Side-chain changes in a minibinder for a NusG-like domain

The target was a NusG-like N-terminal domain-containing protein from Acidobacteriota.

Target sequence: MLIALDDPRLIWLLLRTKPKQETAVVQALAARDVPAYCPRILEPRWHLRAPRGPVPLFPSYVFAQCVVKERFAAVRYCSGVSGIVRFGEALAAVEDEFVFSLREREGERGYVVIAEARRAPSKGSRVRVVHGPLHGLEGVVTQYLPAKDRVRLLLTMVCGVRNVEVDARHIHCA

Starting binder sequence: MSNQEKILEIFFEGMAEEFVHQGKAIREKADSPEEAKEEIAEMAKYYLEIFMMLGASEEEAKELLRKAFEKLEKE

Backbone model:
């Protein structure tokens, strides 16, 4: 759907910001009563041991929600905004469901954590159980059960080799 | 190509650029070339997960990383 400058709907726009100005732009838009959102992700420690705080998931981009007809200039010329993304002459509209899904992935902590927001485990992967009564045991993934986000593992136990079913969140790659 | 898919392409291209920037930083700060290689490989796995979380197929995510690795190797 094309989004014209005179569109009367409340729409999420995609803003480009100057580098590292994402937080400043969100705060400046909030001061102008324009809801703005910069999704964040916990960056792992690369070659450093100190913890790192959350960083923008999409560097130099901010989502802003406004009625374009009424608020375009306030958004476009906000300090730190370098432009509004377009496809041709139409403004790029970000789907409400996309924004909602990102907020859901951030949860109460306010940022995404990939190590905890696990993707489906691959069949044949070696894994270790990190929580529950089977903690510390290692096995091989035999099946992922997406309906309940559970995994079947082939474990070596004292009683022999067993297939067990565990929560996918309770395993880590070995 | 849908509007949403075009937006995701913008994000994926930016993430690939960030991968290259972080890879250069890792090479400069690592204790050895082998340590840098290991950290860059771990970062690649992390970015693969992000691409797929956002809806990329595994093939798409691997291609984005392959191109990013090529750019990092040249620099």
């Amino acid at each position: 759907m094309l989004i014209a400058l005179d569109d009367p709907r409340l729409i999420w726009l995609l803003l480009r910001t100057k580098p590292k100005q994402e937080t400043a732009v969100v705060q400046a838009l909030a001061a102008r009563d324009v809801p703005a959102y910069c999704p964040r992700i916990l960056e792992p420690r690369w070659h450093l041991r100190a913890p790192r705080g959350p960083v923008p998931l999409f560097p130099s981009y901010v989502f802003a929600q406004c009625v374009v007809k009424e608020r375009f200039a306030a958004v476009r010329y906000c300090s730190g905004v370098s432009g509004i993304v377009r496809f041709g002459e139409a403004l790029a509209a970000v789907e409400d469901e996309f924004v909602f899904s990102l907020r859901e992935r951030e949860g109460e902590r306010g940022y995404v954590v990939i190590a905890e927001a696990r993707r489906a485990p691959s069949k044949g992967s070696r894994v270790r159980v990190v929580h529950g009564p089977l903690h510390g045991l290692e096995g091989v993934v035999t099946q992922y059960l997406p309906a309940k986000d559970r995994v079947r593992l082939l474990l070596t136990m004292v009683c022999g080799v067993r297939n067990v079913e565990v929560d996918a969140r309770h395993i880590h790659c070995a | 190509m849908s509007n949403q898919e075009k937006i995701l392409e913008i994000f994926f291209e930016g993430m690939a650029e960030e991968f290259v920037h972080q890879g250069k930083a890792i090479r400069e700060k690592a204790d050895s070339p082998e340590e840098a290689k290991e950290e860059i490989a771990e970062m690649a796995k992390y970015y693969l997960e992000i691409f797929m979380m956002l809806g990329a197929s595994e093939e798409e995510a691997k291609e984005l990383l392959r191109k990013a690795f090529e750019k990092l190797e040249k620099e």

All structures and binding outcomes described here are predictions, with no measured affinities behind them.

Trial 1 applied Q4M+I50V to the starting binder, the initial reference. Q4, in the binder's first helix, lay against target E95 and F98, while I50, in its second helix, touched target I41. Predicted affinity was higher, and this design became the reference. M4 added target V94 to its contacts, and V50 met target I114 instead of I41. Methionine probably suited the nonpolar V94 and F98 better than glutamine, although neither change was tested alone.

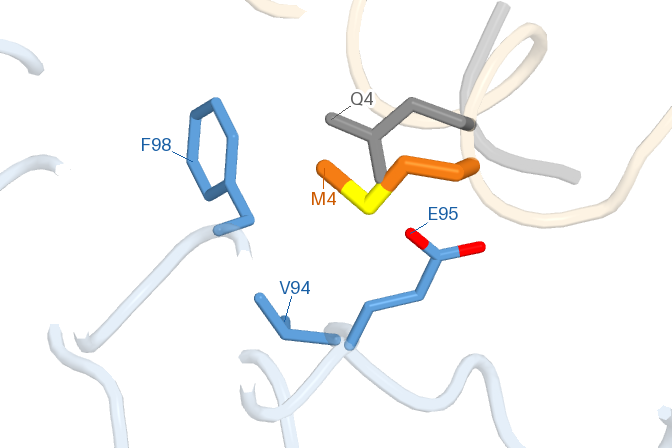
Q4M beside target V94, E95 and F98, with the old side chain gray, the new one orange and target residues blue. Here and below, any dashes link polar atoms that lie close in one sampled model; a bond that most other predictions lack is treated as absent in the text.

Trial 2 tested I10L+E38Y. In the first helix, I10 rested on target Y61 and F87; E38, in the second, had no lasting target contact. The pair was predicted to be neutral, and the reference was retained. L10 only grazed target L14, Y61 and V85, and Y38 found no partner. Position 10 apparently tolerated a looser hydrophobic fit.

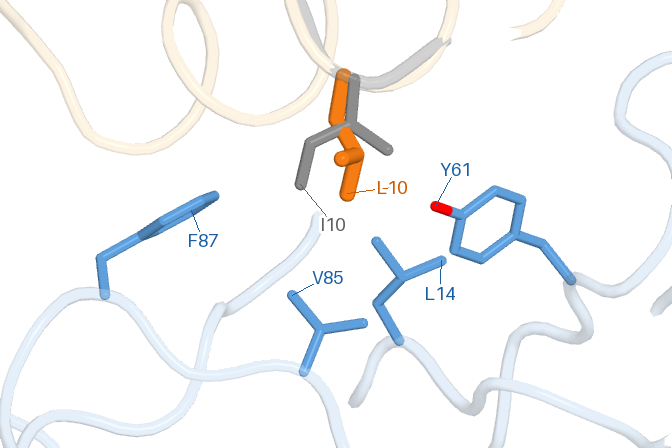
I10L with target L14, Y61, V85 and F87.

Trial 3 made I7Y+A30H. The first-helix residue I7 sat among target L14, F87, A92 and V94, whereas A30, in a binder loop, brushed target L48. Predicted binding was much weaker. Y7 kept those neighbors and hydrogen-bonded to the target A93 backbone, but H30 had no steady contact, and binder N3 and M4 lost contacts. The larger ring may have displaced the start of the helix.

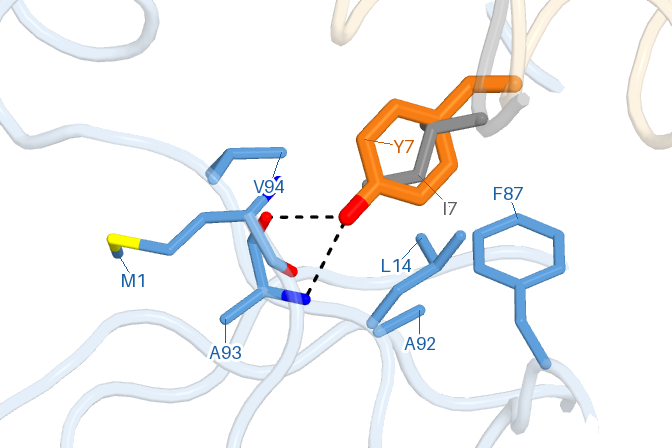
I7Y with target L14, F87, A92, A93 and V94.

Trial 4 combined K6W+I10Q in the first helix, where both original residues touched target F87 and I10 also met Y61. The combination was computed to be unfavorable. W6 spread over target V85, R86 and F87, but Q10 scarcely reached Y61, and binder I7 left F87. A polar amide was probably a poor cover for this aromatic surface.

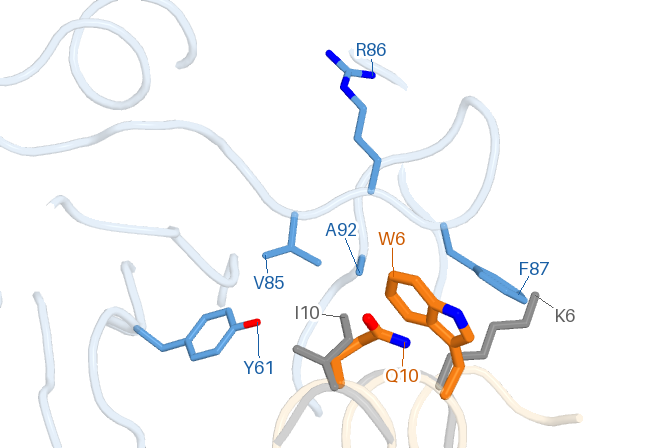
K6W+I10Q with target Y61, V85, R86 and F87.

Trial 5 introduced M4V+M15Q+Q22A+E49W. Along the first helix, M4 touched target V94, E95 and F98, M15 touched L57 and F58, and Q22 hydrogen-bonded to R49; in the second, E49 lay on target I114. Predicted affinity was far lower. W49 reached target V112, I114 and A115, and A22 still met R49, but V4 lost its hold and Q15 exchanged packing for a hydrogen bond to the L57 backbone. Lost nonpolar contact along the first helix may have outweighed the tryptophan's gains.

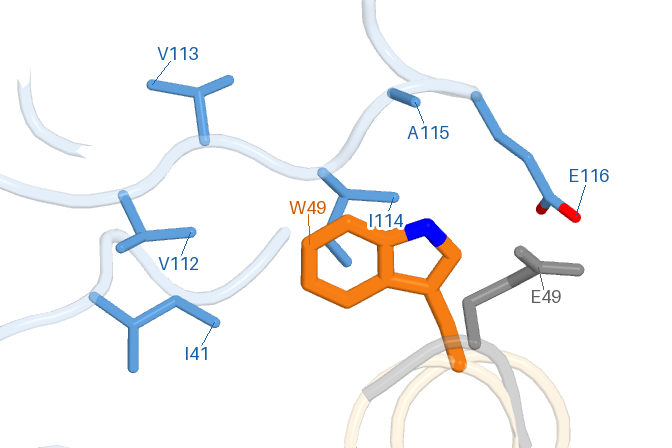
E49W with target V112, I114 and A115.

Trial 6 paired M4Y+Y46R. M4 covered the target's V94 to F98 patch, and Y46, in the second helix, lay against target E43, P44, W46 and I114. These changes were predicted to be strongly deleterious. The binder shifted, Y4 only skimmed target E95, and R46 formed a salt bridge with E43 but lost P44. The charge pair seemingly could not make up for poorer packing at both sites.

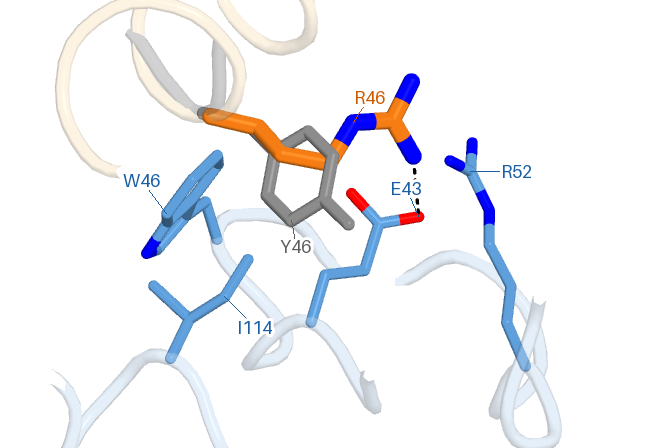
Y46R with target E43, W46 and I114, the old binder overlaid on the new pose.

Trial 7 tried N3E+Y46R. N3, early in the first helix, touched target F87, and Y46 occupied its site by target P44 and W46. Predicted binding was far weaker. E3 still met F87, but R46 made only glancing contact with target P44 and I114, and the binder moved. Since M4 was retained this time, the result pointed toward arginine as a poor substitute for the ring, though E3 may have contributed.

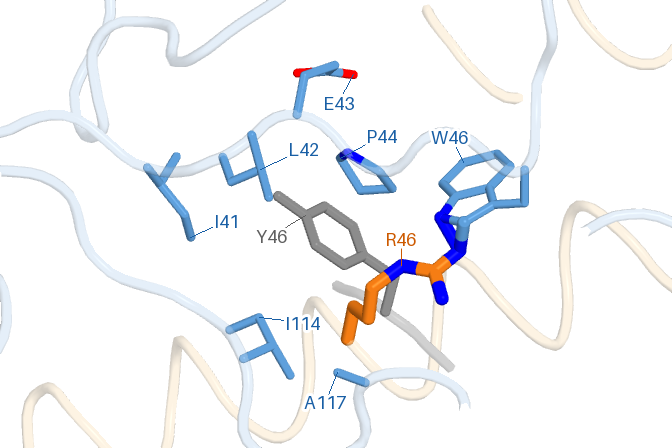
Y46R with target E43, P44, W46 and I114.

Trial 8 examined N3V+F11L. N3 bordered target F87, while F11, further along the first helix, sat among target L14, F58, Y61, F63 and F98. The changes were predicted to be beneficial and were carried into the new reference. V3 touched target M1, L2 and A92 as well as F87, and L11 kept all its predecessor's partners except F63. Valine plausibly extended the hydrophobic interface while leucine still filled the pocket adequately.

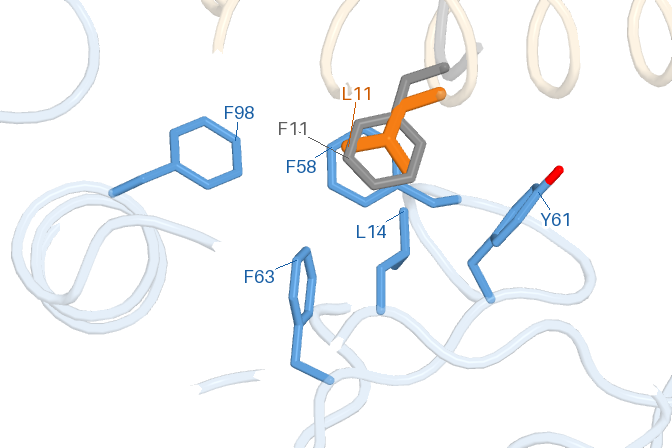
F11L with target L14, F58, Y61, F63 and F98.

Trial 9 made M4L+E35P+E42M+Y46D. M4 spanned target V94, E95 and F98. In the second helix, E35 touched target L48, E42 brushed W46, and Y46 lay between the E43 to W46 loop and I114. Predicted affinity was lower. M42 reached target H47, but L4 kept only F98, P35 hardly met L48, and D46 lost E43 and W46. A short carboxylate seemed ill suited to replace a ring near the target's acidic E43.

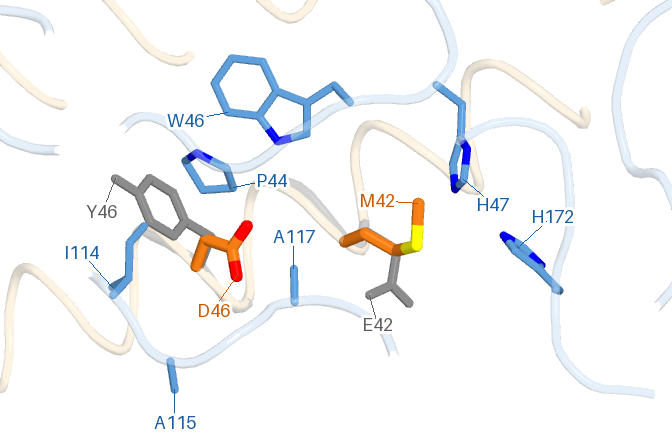
Y46D+E42M with target P44, W46, H47 and I114, the old binder overlaid on the new pose.

Trial 10 tested M4Q+L11F+Q22K+Y46R. M4 and L11 both contacted target F98, Q22 hydrogen-bonded to target R49, and Y46 adjoined target P44 and W46. The set was computed to be highly unfavorable. Q4 and R46 hydrogen-bonded to the target backbone at E95 and I114, respectively, K22 paired with target E43, and F11 regained F63. However, Q4 lost target V94 and F98, and binder E39 lost its hydrogen bond to the H47 backbone. The new polar links apparently compensated poorly.

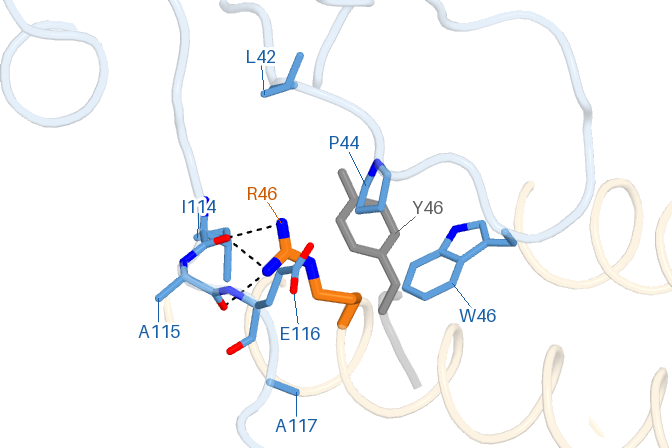
Y46R with target P44, W46, I114 and E116.

Trial 11 introduced V3Y+M4N+K6A+Y46L. V3 lay among target M1, L2, F87 and A92, M4 on V94, E95 and F98, K6 on F87, and Y46 on E43, P44, W46 and I114. Predicted binding weakened greatly. A6 kept F87, but Y3 lost L2 and A92, N4 held only E95, with a hydrogen bond, and L46 lost E43. Poorer hydrophobic fit at the start of the first helix was a likely contributor.

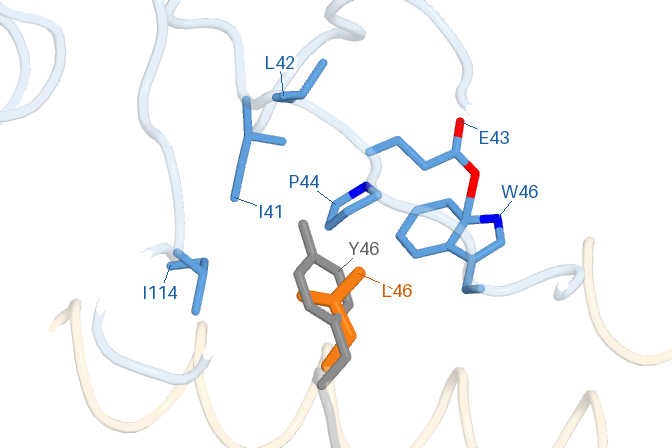
Y46L with target E43, P44, W46 and I114.

Trial 12 combined M4V+I7V+I10L+Y46R. M4, I7 and I10 together covered target Y61, F87, A92, V94, E95 and F98, and Y46 flanked target P44 and W46. The combination was predicted to be severely damaging. The binder shifted, V4 kept only F98, V7 lost A92, L10 traded F87 for V85, and R46 approached target R45. Reduced packing and repulsion between the arginines may have outweighed new salt bridges from binder E35 and E39 to target R49.

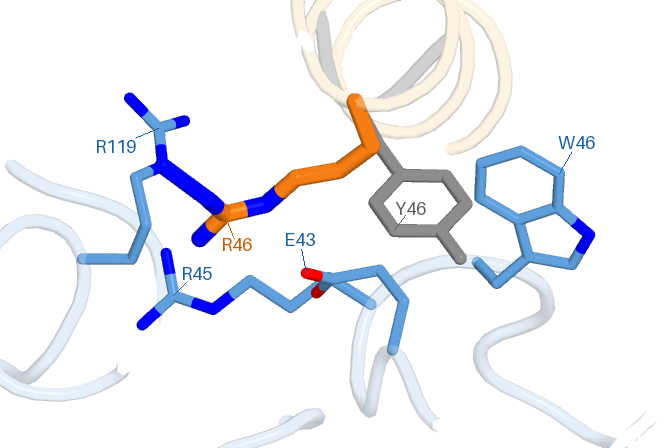
Y46R with target E43, R45 and W46, the old binder overlaid on the new pose.

Trial 13 applied I7A+E49Q+M53E+G55L. I7 touched target F87, A92 and V94, and E49 touched I114. M53, late in the second helix, lay on target R105, V112, I114 and A117, with a backbone hydrogen bond to R105; the binder's loop residue G55 had no steady partner. Predicted affinity was much lower. E53 gained a salt bridge to R105 but lost V112 and A117, Q49 added target E116, and L55 stayed unengaged. A7 barely reached its neighbors, suggesting that alanine left its site underfilled.

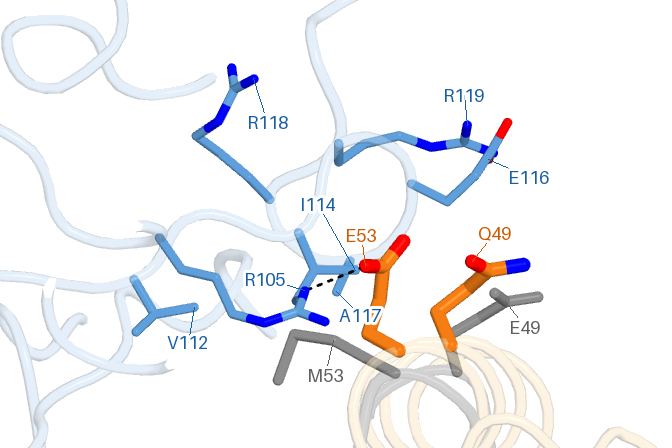
M53E+E49Q with target R105, V112, I114 and E116.

Trial 14 paired L11Q+E39D. L11 occupied the pocket of target L14, F58, Y61 and F98. E39, in the second helix, lay along target W46 to L48 and hydrogen-bonded to the H47 and L48 backbone. The pair was predicted to be strongly deleterious. The binder moved, Q11 kept only F58, and D39 lost steady contact. The pocket probably disfavored an amide, and aspartate may have been too short to reach the loop.

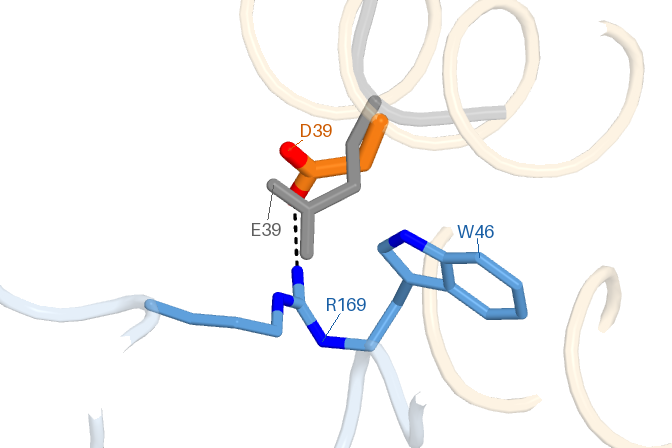
E39D with target W46 and R169, the old binder overlaid on the new pose.

Trial 15 made K6R+K29Y+E42A+Y46F. K6 touched target F87, and K29, at the end of the first helix, brushed target L48. E42 grazed target W46, while Y46 met E43, P44, W46 and I114. Predicted binding was stronger, and this design became the reference. R6 and A42 kept similar contacts, F46 added target I41, and Y29 lay against H47 and R49. Binder Q22, A25 and I26 also engaged target W46 or H47, although E39 lost its hydrogen bond to H47. Both the more hydrophobic ring and the wider coverage of this loop may have helped.

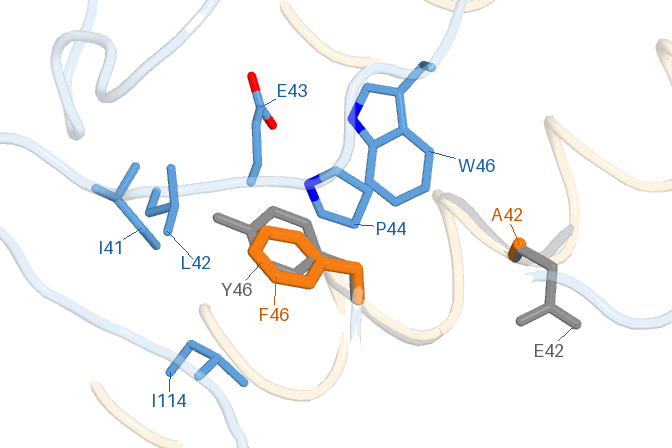
Y46F+E42A with target I41, E43, P44, W46 and I114, the old binder overlaid on the new pose.

Trial 16 tested Q22F+A42P+Y47E+L54F. Q22 hydrogen-bonded to target H47. In the second helix, A42 and Y47 lightly touched target W46 and E43, respectively, and L54 met F58. The set was computed to be very unfavorable. F54 reached target L57, F58, F98, L102 and R105, F22 met R49, and P42 met W46, but E47 had no partner, and binder A25 and I26 left the target loop. Proline may have distorted the helix, masking any benefit from F54.

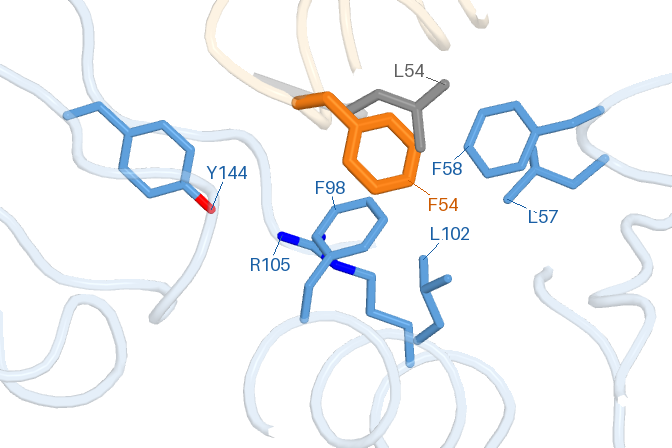
L54F with target L57, F58, F98, L102 and R105, the old binder overlaid on the new pose.

Trial 17 introduced M4R+R6W+M43F+M53V. M4 contacted target V94, E95 and F98, R6 contacted F87, the second-helix residue M43 contacted W46, and M53 contacted R105, V112 and I114. Predicted affinity was lower. The binder shifted, and R4 formed a salt bridge with E95 but lost V94 and F98. W6 hydrogen-bonded to the target R86 backbone, F43 added E43, and V53 lost V112. As in trial 4, tryptophan at position 6 coincided with binder I7 leaving F87, which suggested crowding.

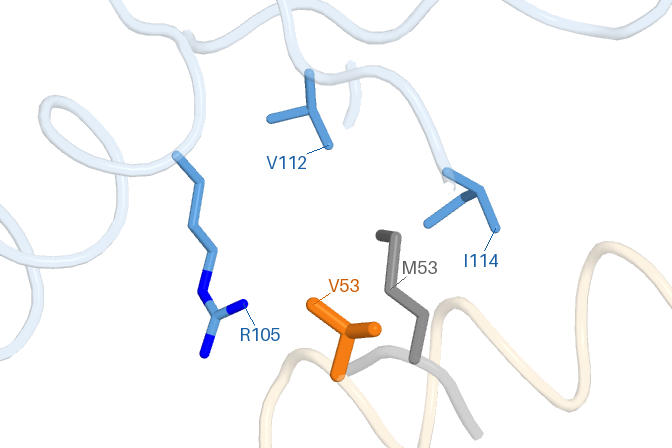
M53V with target R105, V112 and I114.

Trial 18 examined E39Q+F46L. E39 touched target W46, and F46 sat among target I41, E43, P44, W46 and I114. The changes were predicted to be damaging. Q39 preserved its contact, whereas L46 lost I41 and E43, and binder V50 and M53 lost I41 and I114, respectively. Leucine, though hydrophobic, probably covered this site less well than a flat ring.

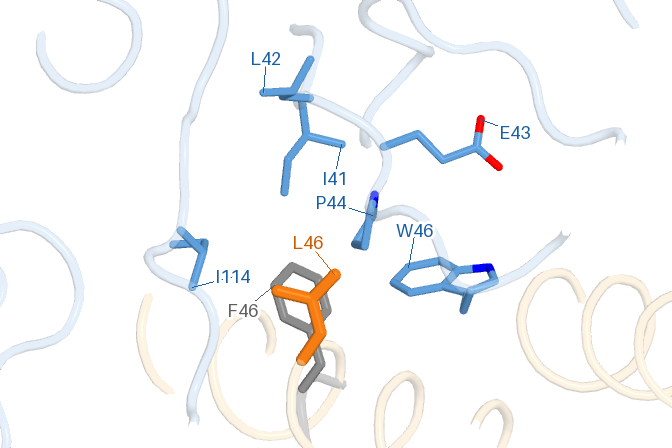
F46L with target I41, E43, P44, W46 and I114.

The best design came from trial 15 and carried N3V+Q4M+K6R+F11L+K29Y+E42A+Y46F+I50V. Its predicted binding was far stronger than that of the starting binder, and its interface was modelled with confidence.

Final binder sequence: MSVMERILEILFEGMAEEFVHQGKAIREYADSPEEAKEEIAAMAKFYLEVFMMLGASEEEAKELLRKAFEKLEKE

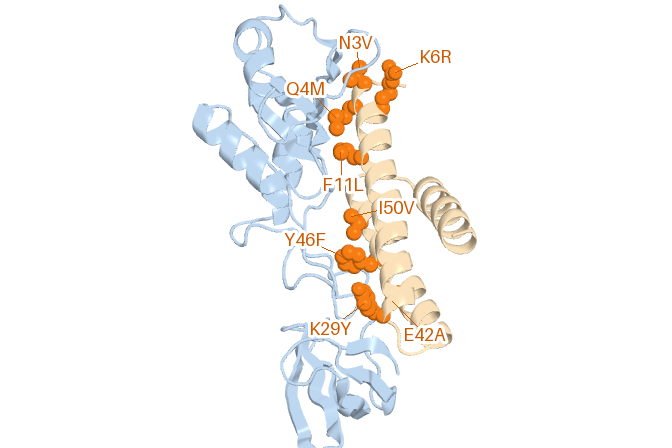
The final complex, with the target pale blue, the binder pale orange and side chains that differ from the start as orange spheres.

The predictions favor a binder that covers the target's hydrophobic surfaces with well-fitted side chains, although grouped changes leave individual contributions uncertain. On the first helix, this means valine at position 3 by target L2 and A92, methionine at 4 across V94 and F98, isoleucine at 7 by F87, isoleucine or leucine at 10 by Y61, and leucine or phenylalanine at 11 in the pocket by F58. Tyrosine at 29 appears to suit target H47 and R49. On the second helix, they favor an aromatic ring at 46 between target P44, W46 and I114, supported by valine at 50 and methionine at 53.

The predictions disfavor charge at binder position 46, polar residues at 10 and 11, much larger or smaller residues at 7, and probably proline within the second helix. New salt bridges and hydrogen bonds repeatedly failed to rescue predicted affinity when hydrophobic packing was lost.